# Designing a nanobody against a Streptococcus sanguinis DUF1492 protein

The target is a DUF1492 domain-containing protein from Streptococcus sanguinis.

Target sequence: MTAQEAKARLEQIKWLDEEIKTLHQELQYLREGIFQSSRLTDTRVQTSKVNQTDDHIIQNIKSAEDIERRIGEVIKIRLGIINTIDKLGSSLDRTVLRMFYVNHLEAWEIGEKLHKSNSTIYHIRKEAIERLAALDNS

Starting nanobody, numbered sequentially along its chain: EVQLVESGGGLVQAGGSLRLSCVASGITVRDSIMAWYRQPPGNERDWVATIFSTFTDSADSVKGRFTVSRDNAKNTLYLQMNSLEPEDTATYYCWDFFSRIWGQGTLVTVSS

Co-folded model of the target and the binder:
């Protein structure tokens, strides 16, 4: 693959992280709704309208299960991309790419941690991406 | 405040087994995405295994030997390590995806 394609693949990690966070928030919201509906069902078990509440509870449980499944799929995709970083032979290359794309650090933060200038960090990132792209060409 | 406390590390002979524990507070293990990582001496942290709900996955180097699990009642994450090899020697960390918090780690040393 090209260096541009390799960079785009690494940048996908950020969007996968945001998707996981969004889906997890939806899951927690649905679980709160299921819990509240179950408490209402316990209180109203003696009424003829319990069937409507039961249908909403069942629907929310199915939605929560679908969201859990999707989160699992996105986690697997994310891990697959990170594993490509692990194929690099250089420990420095792997560290810098993880700091940029997995930990979402800025160049100045990475430079502070590694005791290197911003320009050096950007150079390392560029070279690491080129080496990553070259690995997949064989 | 989120805290993760690992335990269960130690010295073990090659071929042996250990079970690591990670007791969580400030988060609910049932609802979180959690992972084990390890850092061999002089090396970077490497991913070992991840658990979320009923989904688990592990690194190829440990598949079939290590199993991640949890006990929701104890709010605890586990790593069962079987058929240990000297290459498994590392400090093992638990990690929570949403808080980005690491435990302090537990050292596992596998002698030949």
């Amino acid at each position: 693959m090209t260096a541009q394609e390799a960079k785009a693949r690494l940048e996908q990690i950020k969007w996968l992280d945001e998707e996981i966070k969004t889906l997890h928030q939806e899951l927690q919201y649905l679980r709160e709704g299921i819990f509240q509906s179950s408490r209402l069902t316990d209180t109203r078990v003696q009424t003829s309208k319990v069937n409507q509440t039961d249908d909403h509870i069942i629907q929310n449980i199915k939605s929560a299960e679908d969201i859990e499944r999707r989160i699992g799929e996105v986690i697997k995709i994310r891990l697959g991309i990170i594993n490509t970083i692990d194929k690099l032979g250089s420990s420095l290359d792997r560290t810098v790419l993880r700091m940029f794309y997995v930990n979402h650090l800025e160049a100045w933060e990475i430079g502070e941690k590694l005791h290197k200038s911003n320009s050096t960090i950007y150079h390392i990132r560029k070279e690491a991406i080129e080496r990553l792209a070259a690995l997949d060409n064989s | 405040e989120v805290q993760l406390v690992e335990s269960g590390g130690g010295l073990v002979q090659a071929g042996g087994s250990l079970r690591l524990s990670c007791v969580a507070s400030g988060i609910t293990v049932r609802d979180s995405i959690m992972a084990w990582y390890r850092q061999p001496p002089g090396n970077e942290r490497d991913w070992v295994a991840t658990i979320f709900s009923t989904f688990t996955d592990s690194a190829d180097s440990v598949k079939g030997r290590f199993t991640v699990s949890r006990d929701n009642a104890k709010n605890t994450l586990y790593l069962q390590m079987n058929s240990l090899e000297p290459e498994d020697t590392a400090t093992y960390y638990c990690w929570d995806f949403f808080s980005r918090i690491w435990g302090q780690g537990t050292l596992v040393t596998v002698s030949s």

All structures and outcomes here are computed rather than measured, so real binding may differ.

## I33V + R100H

What happens when the nanobody takes smaller side chains at position 33 in CDR1 and position 100 in CDR3? Predicted binding is reduced, and the design has no reliable pose. In the starting nanobody, I33 rests against the target's I75, while R100 forms a salt bridge with the target's D17 despite the nearby positive K21 and R78. Valine has less reach and histidine is mostly uncharged, so either swap could be responsible.

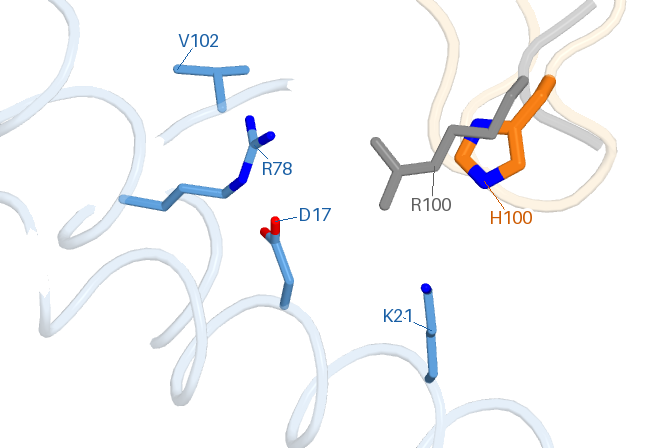
R100H near the target's D17, K21, R78 and V102, with the old side chain gray, the new one orange and target residues blue. Each close-up shows one of several predicted models, with close polar atoms joined by dashes; a bond that most other predictions lack is treated as absent in the text.

## F52N + D57N

Can asparagine serve at both of these CDR2 positions? The pair is predicted to impair binding severely, leaving the nanobody's placement uncertain. The original F52 lies against the target's E68, I71 and I75, whereas D57 only grazes its K76 and L79. Losing the aromatic ring is the likelier cause, though this design cannot separate the swaps.

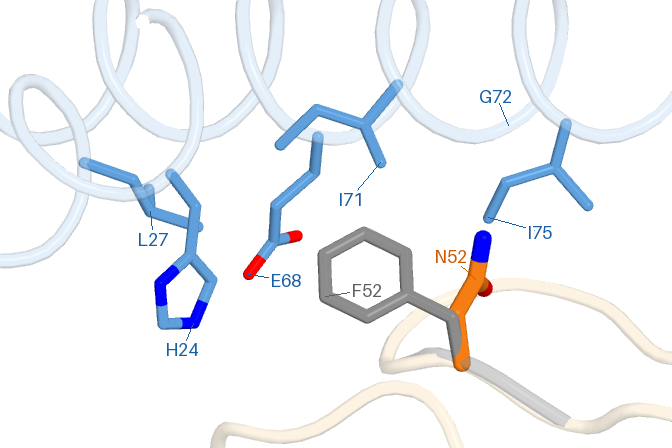
F52N laid onto the earlier pose, with target residues including E68, I71 and I75.

## F55W

Does a larger ring at position 55 in CDR2 make a difference? Predicted binding is essentially unchanged. F55 covers the target's E68, R69 and G72, and tryptophan shifts along that helix to G72, I75 and K76. Glycine has no side chain, so G72 plausibly offers a flat spot for either ring. The starting nanobody remains the best design so far.

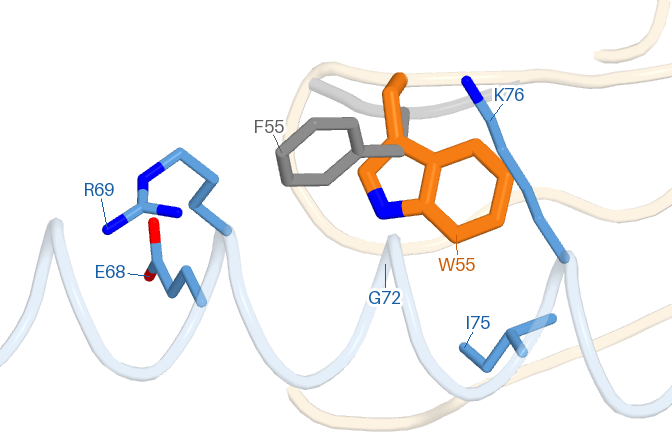
F55W beside the target's E68, R69, G72, I75 and K76.

## I33T

How does threonine fare at position 33 in CDR1? Predicted affinity is much lower, and no dependable pose emerges. Threonine is branched like isoleucine, but it is shorter and carries a hydroxyl. The target's I75 offers that group no hydrogen bond, which suggests that this contact needs a nonpolar partner of sufficient length.

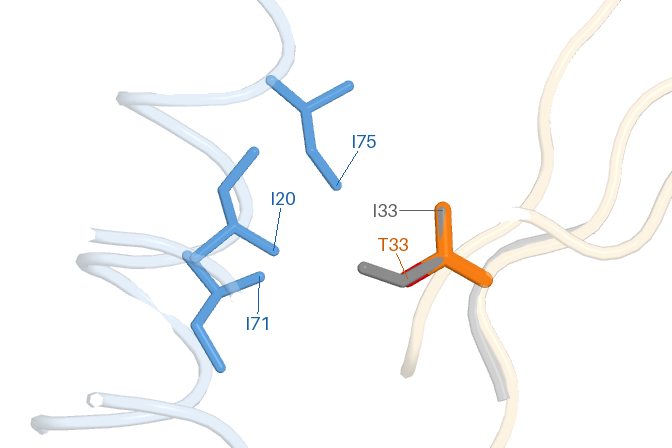
I33T laid onto the earlier pose, with the target's I20, I71 and I75.

## T50W + F52R

What if CDR2 receives a bulky ring and a positive charge together? This design is predicted to bind far more weakly, with no settled position on the target. T50 only brushes the target's I75 and L79, and tryptophan may crowd that space. Arginine at 52 could in principle pair with the target's E68, but it brings charge to the nonpolar I71 and I75. Either change might account for the loss.

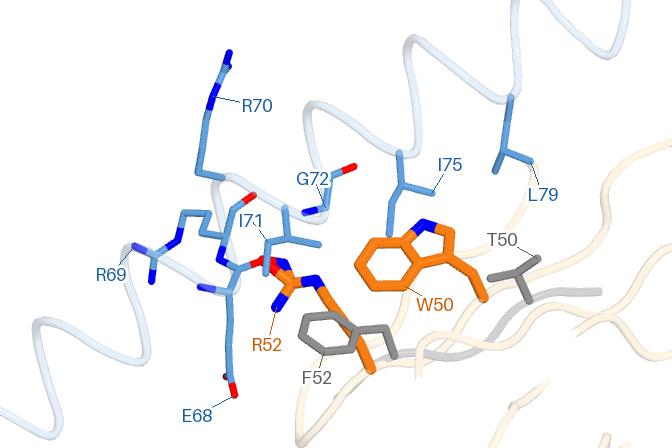
T50W + F52R with target residues including E68, I71, I75 and L79.

## F52S

Can a small polar residue replace the CDR2 phenylalanine at 52? The swap is predicted to impair binding. The nanobody adopts a different pose, in which S52 hydrogen bonds to the target's E19 and the former packing on E68, I71 and I75 is gone. The ring apparently helps hold the original arrangement, and a new hydrogen bond elsewhere does not compensate.

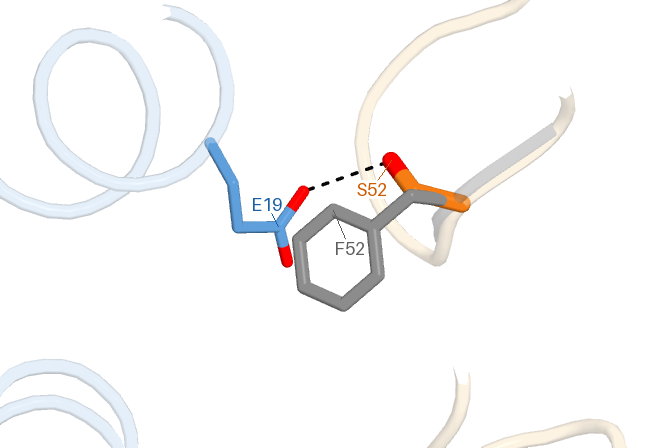
F52S and the target's E19, with the old binder laid onto the new pose.

## F55I

Will isoleucine do the job of phenylalanine at 55 in CDR2? Predicted binding is sharply reduced, and the pose becomes unreliable. Isoleucine is hydrophobic, but it branches close to the backbone and has no flat face to lay over the target's G72. Since tryptophan is tolerated here, shape seems to matter beyond hydrophobicity.

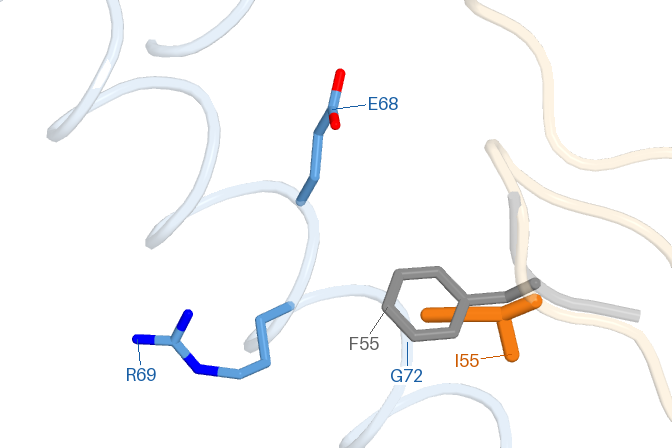
F55I beside the target's E68, R69 and G72.

## F52L

What does leucine do at position 52 in CDR2? Predicted affinity is lower. L52 still touches the target's E68 and I71 but no longer reaches I75.

Other contacts shift too. The nanobody's I33 meets the target's H24, and its D57 forms a salt bridge with the target's K76, although its K63 also approaches that like charge. Meanwhile, the nanobody's D31 loses its salt bridge to the target's R31, and framework E44 loses its hydrogen bond to the target's S91. Leucine probably fills the site less completely than the ring.

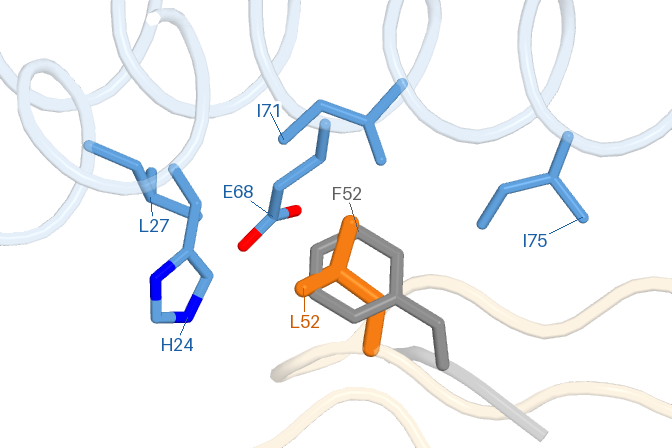
F52L among the target's H24, L27, E68, I71 and I75.

## R30H + T50R

What comes of removing an arginine from CDR1 and adding one to CDR2? The combination is predicted to destabilize the complex greatly, and no trustworthy pose remains. Histidine at 30 should ease repulsion from the target's R31. Arginine at 50, however, puts a long, charged side chain by the target's nonpolar I75 and L79 and near its positive K76. That mismatch is plausible, but neither swap is tested alone.

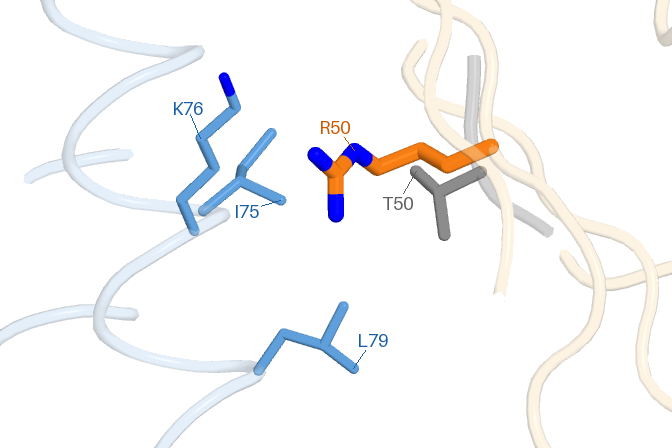
T50R near the target's I75, K76 and L79.

## F52D

Is there a place for a negative charge at 52 in CDR2? The design is predicted to bind much more weakly and cannot be placed with confidence. Aspartate gives up the ring's packing on the target's I71 and I75 and would sit near the negative E68. Lost surface and repulsion together may explain why it fares worse than serine or leucine.

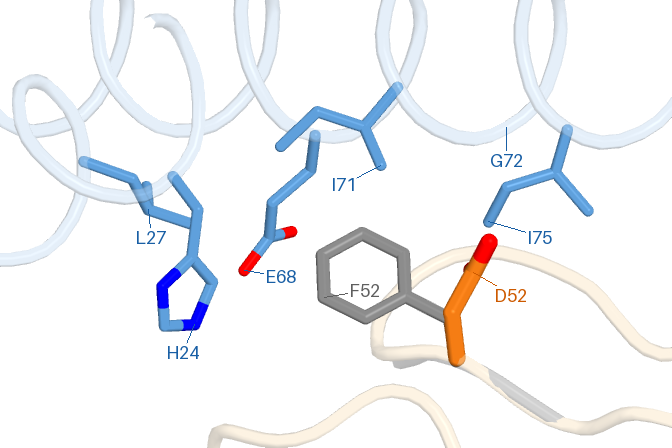
F52D laid onto the earlier pose, with target residues including E68, I71 and I75.

## T50V

Does it matter if the hydroxyl of T50 in CDR2 becomes a methyl group? Predicted affinity stays about the same. Valine settles against the target's I75, which threonine only skims. The similar shape seems to be accepted, but the closer contact brings no clear benefit, so the starting nanobody is still the best design so far.

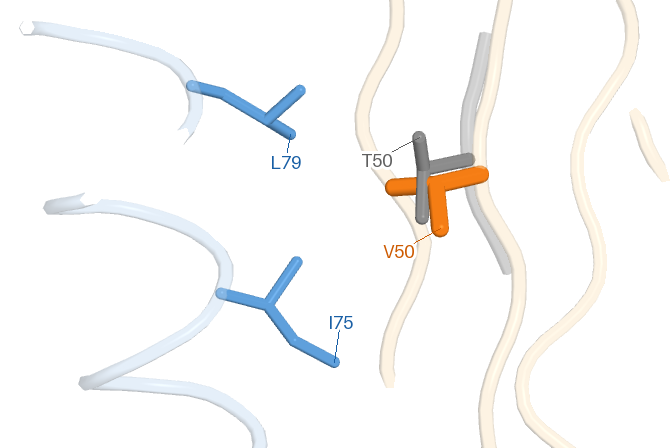
T50V beside the target's I75 and L79.

## F97W + F98Y

How does CDR3 respond when both phenylalanines grow? Predicted binding is greatly reduced, with no convincing pose. F97 originally sits against the target's D17, I20 and R78, and F98 against its I20, K21 and H24. Both replacements add bulk and a polar group, which a snug fit around I20 may not accommodate. Their separate effects are unknown.

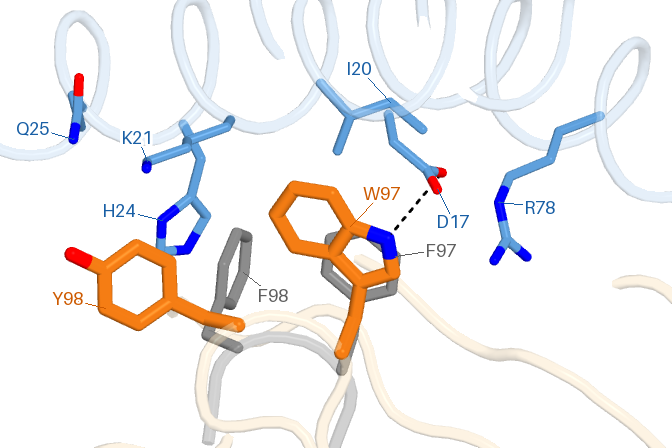
F97W + F98Y with target residues including D17, I20, K21, H24 and R78.

## R30L + T50G

What follows from leucine at 30 in CDR1 and glycine at 50 in CDR2? Predicted affinity falls steeply, and the binding position is left unclear. Leucine removes a like charge near the target's R31, while glycine removes the side chain next to its I75 and L79. Glycine might loosen the strand leading to the nanobody's F52, but R30 could also have a role that its contacts do not reveal.

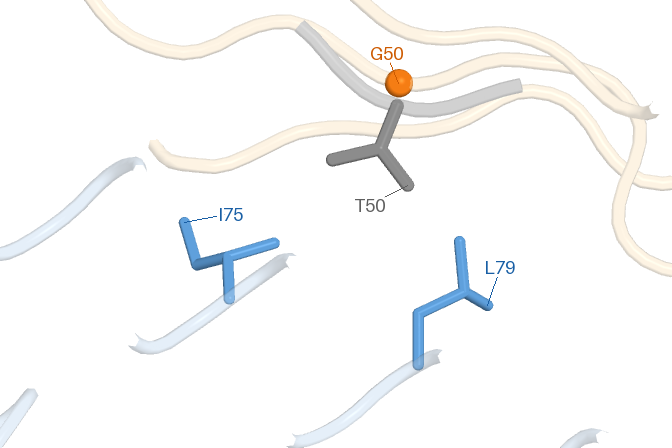
T50G near the target's I75 and L79.

## S53K + D57E

What do two longer, charged side chains bring to CDR2? Together they are predicted to improve binding. S53 hydrogen bonds to the target's E68, and K53 replaces that bond with a salt bridge while keeping the packing, though it also nears the positive R31 of the target. E57 reaches far enough to rest on the target's L79, which D57 hardly meets, and the nanobody's F55 gains contact with the target's K76.

Charge pairing and extra reach may both contribute, and neither swap can take sole credit. Both carry forward in what is now the best design so far.

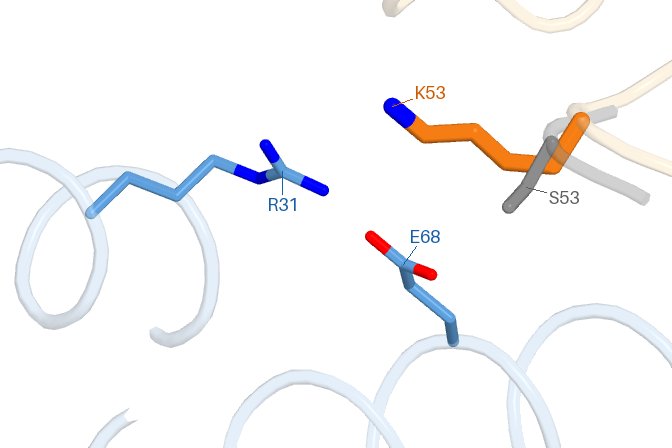
S53K beside the target's R31 and E68.

## F97L

Can leucine stand in for the ring at 97 in CDR3? The swap is predicted to impair binding heavily, and the nanobody loses its well-defined pose. In the best design so far, F97 presses against the target's D17 and I20. Leucine is smaller and not flat, so it probably covers this surface poorly. With the earlier result for F97W + F98Y, this hints at a close fit for phenylalanine.

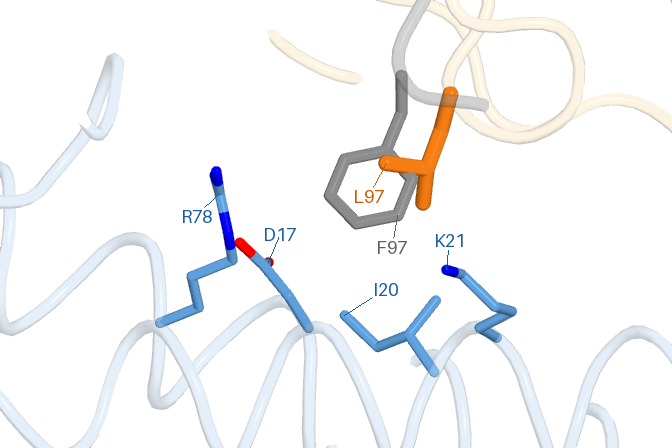
F97L among the target's D17, I20, K21 and R78.

## S58Y

What is the effect of a tyrosine at position 58 in CDR2? The nanobody is predicted to bind more tightly. Neither serine nor tyrosine makes a lasting contact with the target here, so the contacts do not explain the gain. S58Y joins S53K + D57E in the best design so far.

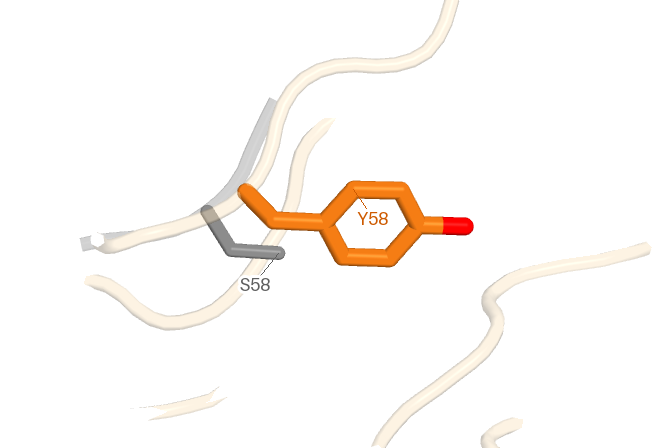
S58Y, with no target residue close enough to be drawn.

## I33L

Are leucine and isoleucine interchangeable at 33 in CDR1? Predicted binding is reduced with leucine. Both side chains lie against the target's I75, so the contacts alone do not explain the difference. They share a size but branch differently, and together with the threonine result this suggests that isoleucine's particular shape matters.

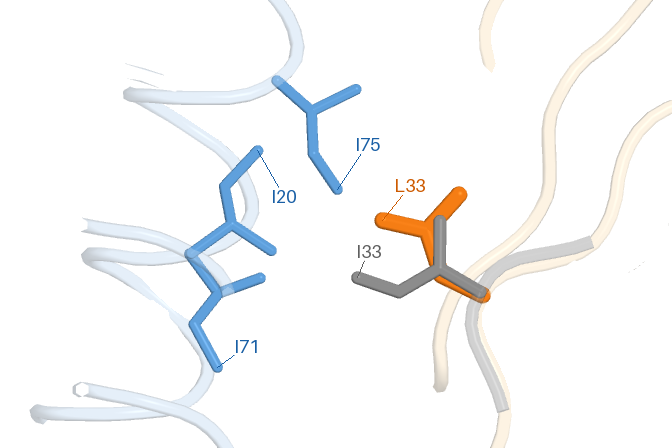
I33L beside the target's I20, I71 and I75.

## K53E + F55T

How does CDR2 fare with a reversed charge at 53 and threonine at 55? Predicted affinity is far lower. E53 gains a salt bridge with the target's R31, but it still lies against E68, now a like charge. T55 makes only glancing contact with the target's G72 and K76, where F55 covers G72, I75 and K76.

New packing of the nanobody's D31 on the target's Q28, and of its E57 on the target's K76, does not offset the loss. Removing the ring fits the F55I result, though the charge reversal may contribute too.

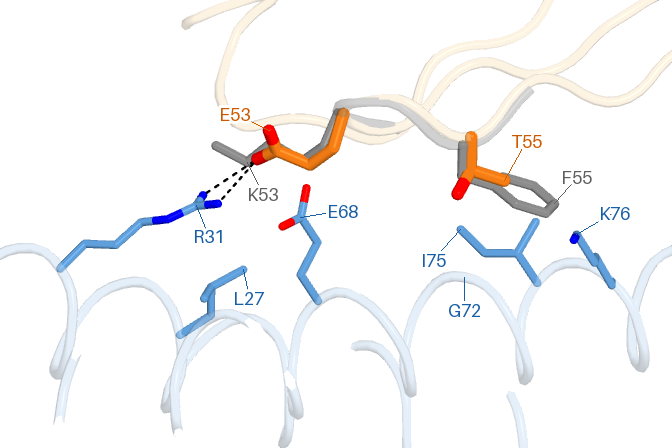
K53E + F55T with target residues including R31, E68, G72, I75 and K76.

## What this target wants from a binder

The best design overall carries S53K + D57E + S58Y. It is predicted to bind far more tightly than the starting nanobody, with moderate confidence in the modelled interface.

Final sequence: EVQLVESGGGLVQAGGSLRLSCVASGITVRDSIMAWYRQPPGNERDWVATIFKTFTEYADSVKGRFTVSRDNAKNTLYLQMNSLEPEDTATYYCWDFFSRIWGQGTLVTVSS

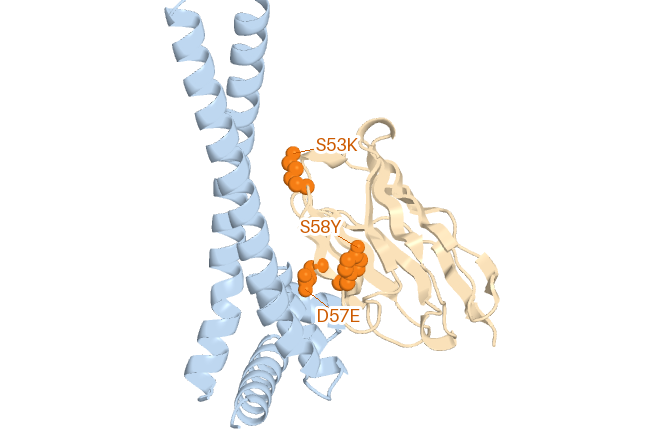
The whole final complex, with the target pale blue, the nanobody pale orange and the side chains that differ from the start as orange spheres.

The predictions favor aromatic side chains laid against the target's helices. The nanobody's F52 spans the target's H24, E68, I71 and I75, and every design that replaces it fares worse. Position 55 accepts phenylalanine or tryptophan over the target's G72. F97 and F98 share the target's I20, although F98 is never changed alone. Against the target's I75, the nanobody's position 33 does best with isoleucine, while position 50 accepts threonine or valine.

Around this core, the predictions favor the nanobody's K53 and E57 as a pair, resting on the target's E68 and L79. The K53 salt bridge is absent from the final model, so it is a doubtful explanation. Tyrosine is favored at 58 for reasons the contacts leave open.

Other contacts persist without being tested individually. The nanobody's framework E44 pairs with the target's R94 and R98, and framework W47 rests on its L79. The nanobody's D31 makes a backbone hydrogen bond with the target's H24, and its R100 pairs with the target's D17.

The predictions argue against removing the rings at 52, 55 or 97, putting polar or charged groups at 52, or reshaping the side chain at 33. Enlarging both CDR3 rings and making drastic changes at 50 also look risky, though that evidence comes only from combined swaps.